Reading a nanobody interface on a Polaribacter receiver domain

The surface this nanobody covers combines helices, an exposed strand and nearby loops, with hydrophobic side chains set among charged ones. It belongs to a response regulator receiver domain-containing protein from Polaribacter, and the sequence here may be a single domain of it.

Target sequence: MLQKKVKILLIENDEMEIFKFKRALSSKFSDFTIIFANNGKEALSILENCFPDIILLDLNMPDINGFDFLTNVKNLSQIKHIPIIVLTTSNNINDIKKCYKLGIAGYLLKSLNDEDYLIKINKIMKYWSVNDFIRK

Starting nanobody: QVQLQESGGGLVQAGGSLRLSCAASGSTISTYDMGWYRQAPGKEREFVAAILTSGGPIYRDSVKGRFTISRDNAKNTVYLQMNSLKPEDTAVYYCAAWEFTYPYVTVYWGQGTQVTVSS

The two are predicted to dock like this:
């Protein structure tokens, strides 16, 4: 069985947050392919022709309601199976409940501390690196 | 495709200095985010420093004030000036380049250079 690199779509508009993610994945020495979109509209456009294994969604984007993105993906049969992990500054229980009702695979509070962020990203990637994915 | 070659590693006593170089070929580095990672035996590779196309340098907290990353686009080279070296800085140091080709990000690695800091 040939094992392909895990393809990750990161939906994030902040350049420093994008670089934090790049550095976290780069510690894993070429095990992952990063695909990124700066907003939900761009992400949906990418998803028409590119099928990542997992999606990391930052809800803290000015041009998208993350719930609208989640709803759109849930209603699209070709991509609704892709696990979505939410990264957010919101600790609001209602937001957490709403995201899980929309079928997310995880909800992570963004750390203010860079080292905590790296730890969380590494833990997510360690878990998903041993997963089997639906690949078309 | 960019190719990266590190140099400048070696053996140095604690408190000493080294300057690492990362010479790039195959592409110009002016459009790349560039960085340094290190890996000690039995440990995962860890971030050291980066210099972004958009701005100033970023450092791992444990090296701030001791290490300085810089780039010389004319020489197609990135440097890591390492001062006040400690035994815990002992590692193989790798140069990295991040290329964005929409929508993909690709990382390129050098072969590494050994830095050994004796106590």

Every structure and binding effect described here is computed rather than measured. Numbering runs sequentially along each chain and follows no antibody scheme. Each design makes one swap in the reference, meaning the best design so far, initially the starting nanobody.

1. What happens when S54G removes a small polar side chain from the binder's CDR2? Prediction: the design binds worse. Ser54 hydrogen-bonds to the target's Glu15, and the glycine version has no reliable bound structure. Losing the hydroxyl, or loosening the loop, may be the cause.

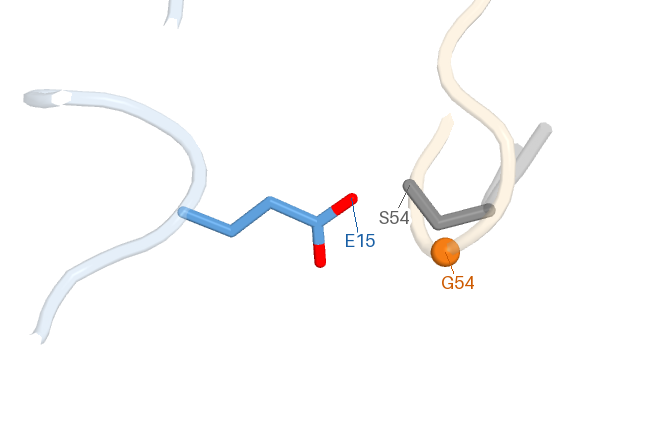
S54G beside the target's Glu15, with the old side chain in gray, the new residue in orange and the target in blue. Here and below, any dashes link polar atoms that lie close in one sampled model; some don't hold up in repeat predictions, and the text doesn't count them.

2. Is there room for A50W, also in CDR2? Prediction: the modelled interaction gets much weaker. The binder's Ala50 rests against the target's Phe19, while the tryptophan design cannot be placed with confidence. A space that suits a methyl group probably cannot hold two fused rings.

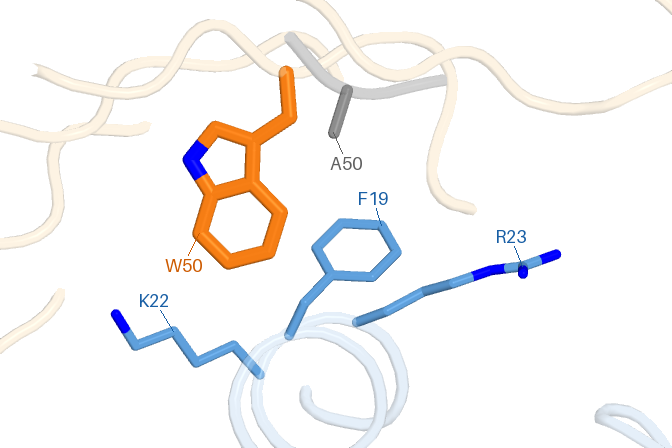
A50W with the target's Phe19, Lys22 and Arg23.

3. In CDR3, how does Y102T fare, keeping a hydroxyl on a shorter side chain? Prediction: binding is far weaker. The binder's Tyr102 lies against the target's Glu42 and Ile46 and hydrogen-bonds to that glutamate. No dependable complex emerges with threonine, which plausibly cannot reach these partners.

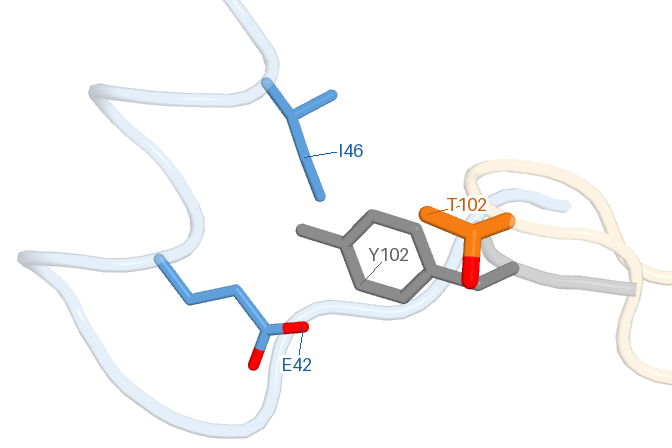
Y102T near the target's Glu42 and Ile46.

4. What about a longer, charged side chain there, with Y102E? Prediction: this design also binds much worse. Its placement is uncertain, but glutamate would give up the ring that covers the target's Ile46 and bring a negative charge near Glu42. Either could hurt.

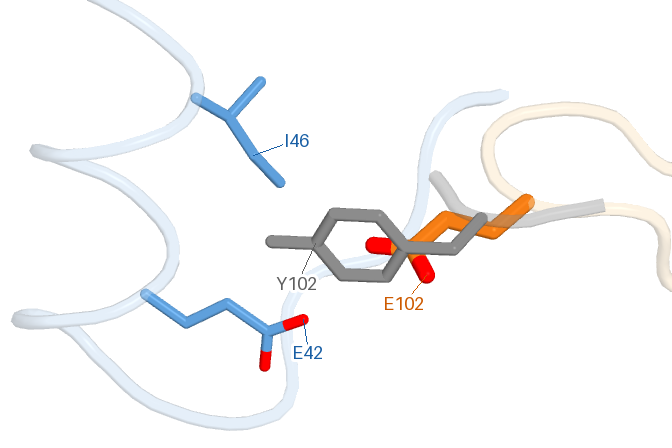
Y102E alongside Glu42 and Ile46 of the target.

5. Can one aromatic residue stand in for another in CDR3, as in W98F? Prediction: the modelled interaction weakens sharply. The binder's Trp98 touches the target's Phe19, Lys22 and Ser26, with a hydrogen bond to the serine. Phenylalanine yields no trustworthy arrangement; its smaller, wholly nonpolar ring may suit this partly polar site poorly.

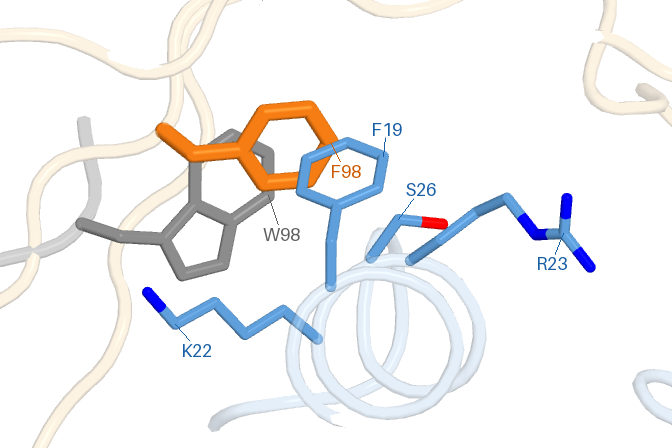
W98F among the target's Phe19, Lys22, Arg23 and Ser26.

6. Back in CDR2, what if S54Y carries the hydroxyl out on a ring? Prediction: binding is weaker. The model cannot settle on a complex, so nothing shows whether the hydrogen bond to the target's Glu15 survives. Tyrosine may overshoot a partner that serine reaches comfortably.

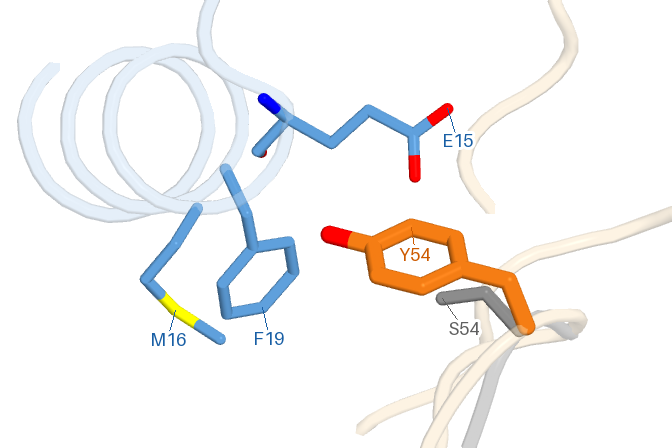
S54Y with Glu15, Met16 and Phe19 of the target.

7. How does CDR3 respond when Y104G trades a ring for flexibility? Prediction: the design binds far worse. The binder's Tyr104 covers the target's Thr33 and Ile35 on the strand and Cys50 in a loop. Glycine, which gives no convincing bound structure, has no side chain to cover them and may also slacken CDR3.

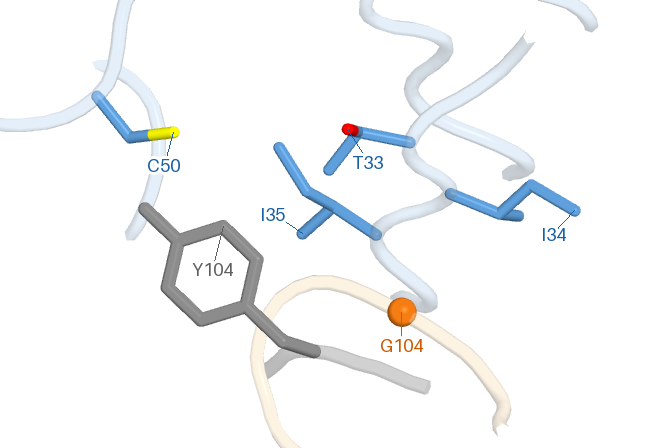
Y104G by the target's Thr33, Ile34, Ile35 and Cys50.

8. What does W98Y do, offering a single ring with a polar tip? Prediction: the modelled interaction gets weaker, though the drop is smaller than with phenylalanine. Tryptophan's contacts with the target's Phe19, Lys22 and Ser26 give way to an uncertain placement. The hydroxyl may soften the loss, but no contact confirms this.

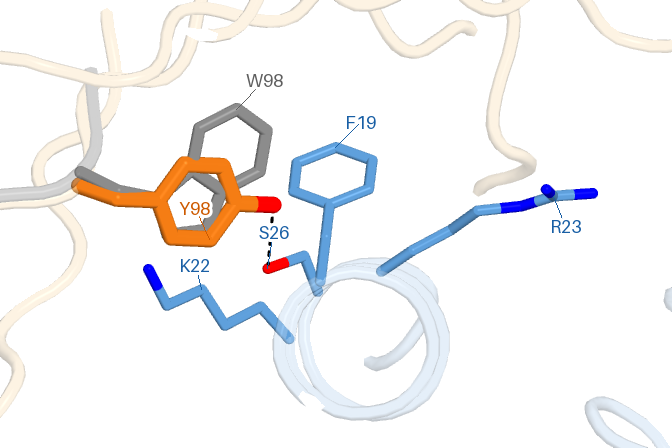
W98Y amid Phe19, Lys22, Arg23 and Ser26 of the target.

9. Suppose L52V shortens a hydrophobic side chain in CDR2: what follows? Prediction: binding is much weaker. The binder's Leu52 leans on the target's Phe19, and the valine design finds no reliable fit. Being shorter and branched closer to the backbone, valine may fall short of that ring.

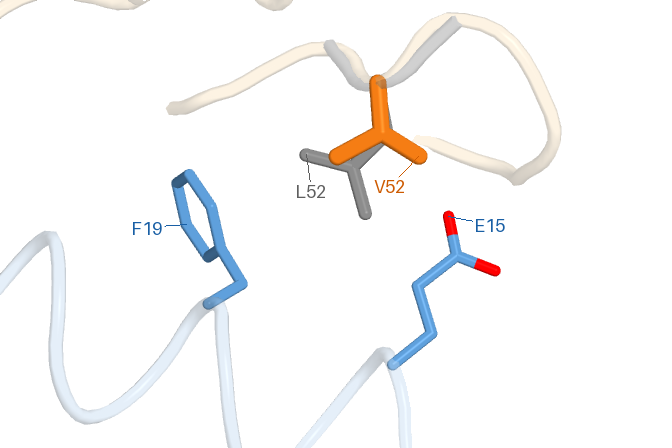
L52V laid onto the reference's pose, with the target's Glu15 and Phe19.

10. What comes of removing only a hydroxyl, with Y104F? Prediction: the design binds far worse. Phenylalanine could in principle cover the target's Thr33, Ile35 and Cys50 as tyrosine does, yet no credible complex results. Tyr104 shows no hydrogen bond to the target, so the contacts do not explain this loss.

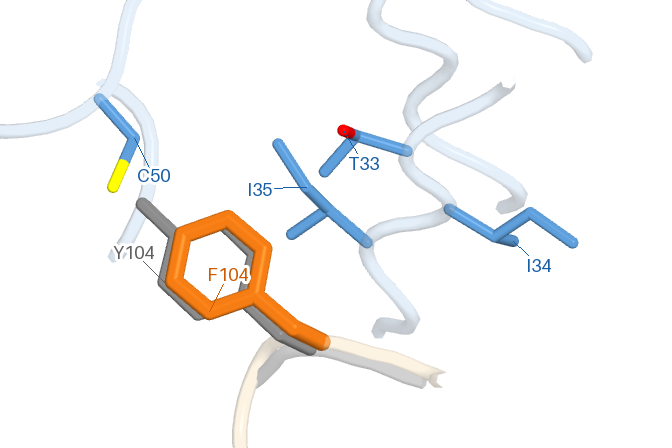
Y104F next to the target's Thr33, Ile34, Ile35 and Cys50.

11. And if I58V trims one carbon from another CDR2 side chain? Prediction: the design binds better. Val58 touches the target's Met16 and Phe19, just as isoleucine does. The smaller residue may sit more easily against the helix, although the unchanged partners leave the cause open. This design becomes the reference.

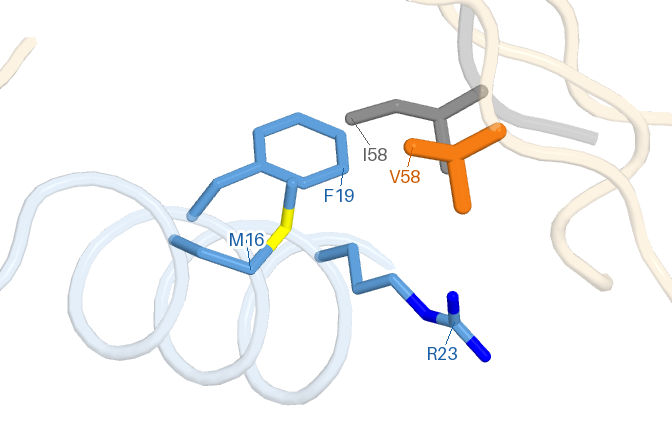
I58V with the target's Met16, Phe19 and Arg23.

12. What of the opposite exchange in CDR3, V105I? Prediction: the modelled interaction gets stronger. Like valine, Ile105 touches the target's Lys22 and Ile34 and forms a backbone-to-backbone hydrogen bond with Ile34. It also reaches the target's Phe36, while the binder's Val107 gains contact with the target's Phe29. The extra carbon seems to fill spare hydrophobic space between helix and strand. The reference now carries I58V and V105I.

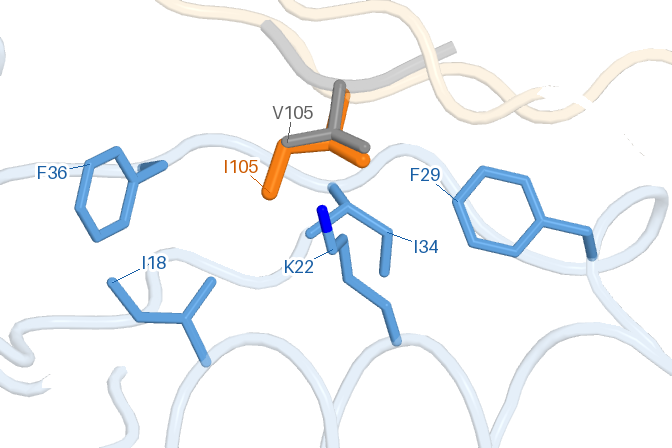
V105I among the target's Ile18, Lys22, Phe29, Ile34 and Phe36.

13. How does a long, positively charged side chain do, with Y104R? Prediction: binding is far weaker. In the current reference, the binder's Tyr104 lies over the target's Thr33 and Ile35. The arginine design cannot be positioned reliably, and a flexible, charged chain is probably a poor substitute for a flat ring on this uncharged patch.

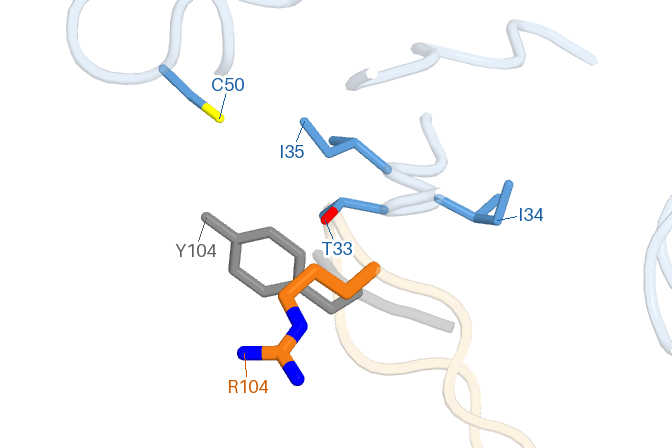
Y104R overlaid on the reference's pose, near the target's Thr33, Ile34, Ile35 and Cys50.

14. Does a purely hydrophobic residue suit the binder's position 102, as in Y102I? Prediction: the design binds much worse. Tyr102 still rests on the target's Glu42 and Ile46 in this reference, now without the hydrogen bond. Isoleucine gives no well-defined complex, which suggests that the ring's shape and reach matter beyond hydrophobicity alone.

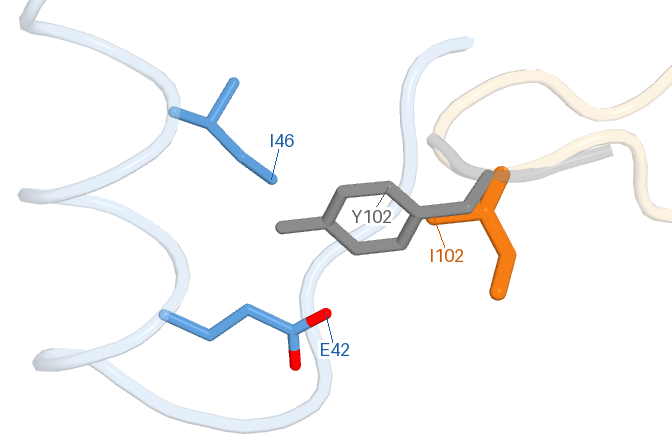
Y102I beside the target's Glu42 and Ile46.

15. With Val58 and Ile105 in the binder, what does W98Y do now? Prediction: binding is stronger. Tyr98 keeps tryptophan's contact with the target's Lys22, leaves Phe19 and Ser26, and picks up Phe29. The hydrogen bond to Ser26 goes, as does one from the binder's Tyr37 to the backbone of the target's Arg23, so the contacts alone do not make the gain obvious. Since the same swap is predicted to weaken the starting nanobody, one or both earlier swaps apparently change what fits here. W98Y joins them in the reference.

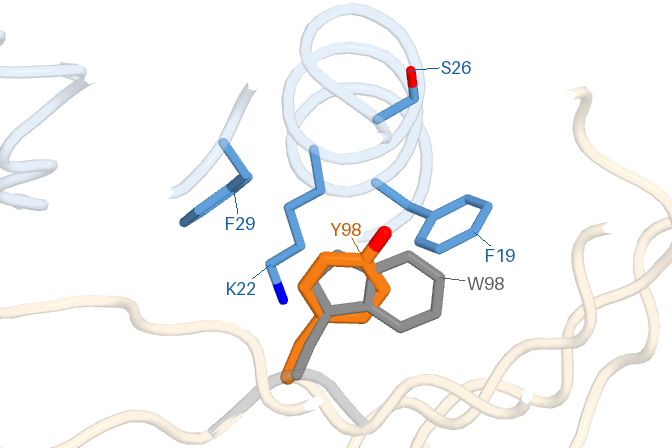
W98Y with the target's Phe19, Lys22, Ser26 and Phe29.

16. What happens when Y104T puts a small, strand-friendly residue in CDR3? Prediction: the modelled interaction becomes far weaker. The binder's Tyr104 still covers the target's Thr33 and Ile35, whereas the threonine design has no secure placement. A hydroxyl without the ring beneath it appears insufficient.

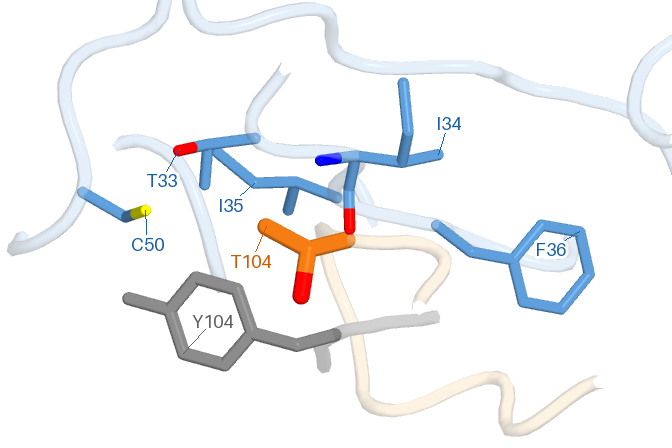
Y104T laid onto the reference's pose, with the target's Thr33, Ile35, Phe36 and Cys50.

17. In CDR1, what is the effect of D33N, which keeps the shape and removes the charge? Prediction: the design binds much worse. The binder's Asp33 forms a salt bridge with the target's Lys22 but also sits near the like-charged Glu15. Asparagine leaves the complex unresolved; the salt bridge is probably worth more than any relief from repulsion.

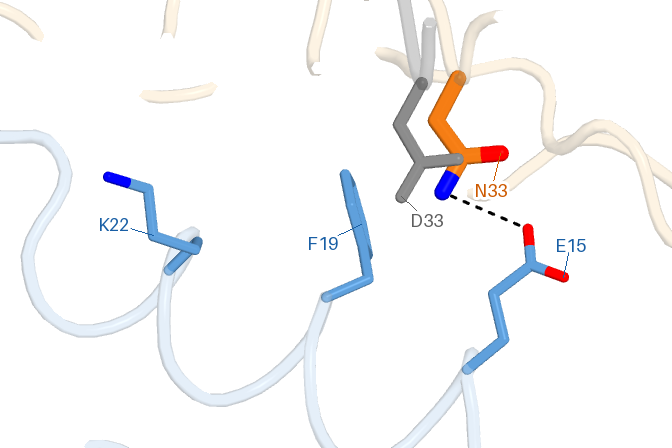
D33N near the target's Glu15, Phe19 and Lys22.

18. How does a short acidic side chain fare in CDR3, with Y102D? Prediction: binding is far weaker. Tyrosine's contacts with the target's Glu42 and Ile46 are replaced by no dependable arrangement. Like glutamate, aspartate lacks the ring and may be repelled by Glu42.

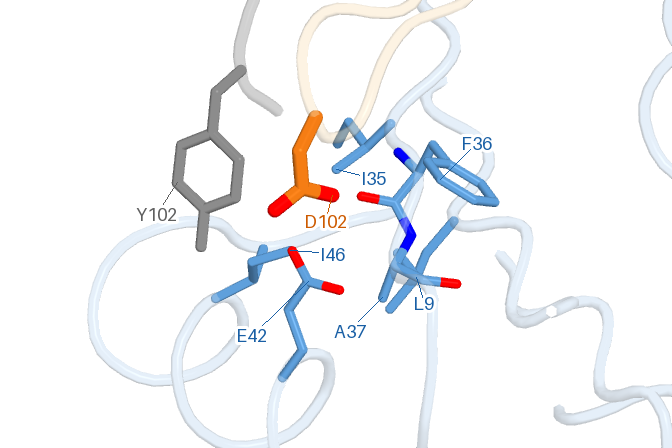
Y102D overlaid on the reference's pose, with target residues including Ile35, Phe36, Glu42 and Ile46.

The best design overall is design 15, which carries I58V, V105I and W98Y. It is predicted to bind far better than the starting nanobody, and its interface is modelled with confidence.

Final nanobody: QVQLQESGGGLVQAGGSLRLSCAASGSTISTYDMGWYRQAPGKEREFVAAILTSGGPVYRDSVKGRFTISRDNAKNTVYLQMNSLKPEDTAVYYCAAYEFTYPYITVYWGQGTQVTVSS

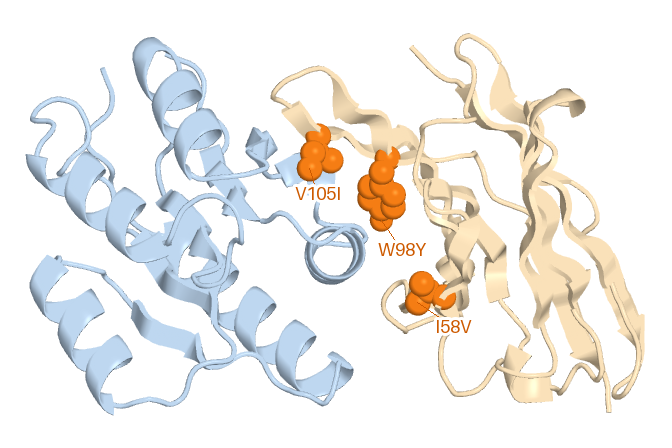
The whole final complex, with the target in pale blue, the binder in pale orange and the side chains changed by I58V, W98Y and V105I as orange spheres.

So what does this target want from a binder? Along its strand, the predictions favor a CDR3 that pairs backbone to backbone, with the binder's Pro103 bonded to the target's Phe36 and Ile105 to Ile34. Isoleucine suits position 105 better than valine. They also favor tyrosine at 102, over the target's Glu42 and Ile46, and at 104, over Thr33 and Ile35. Every replacement tried at those two positions greatly weakens predicted binding, even phenylalanine at 104.

Around the target's Met16 and Phe19, the predictions favor closely sized hydrophobic residues in the binder: alanine at 50, leucine at 52 and valine at 58. Nearby, the binder's Ser54 supplies a hydrogen bond to the target's Glu15, and its Asp33 a negative charge for Lys22. Position 98 does best with an aromatic residue bearing a polar group, tryptophan at first and tyrosine once Val58 and Ile105 are present.

The predictions argue against great bulk at 50, shortening at 52, glycine or tyrosine at 54, neutralizing 33 and giving up the tyrosine at 102 or 104. They also suggest that a swap rejected in one setting can deserve another look after the rest of the interface has changed.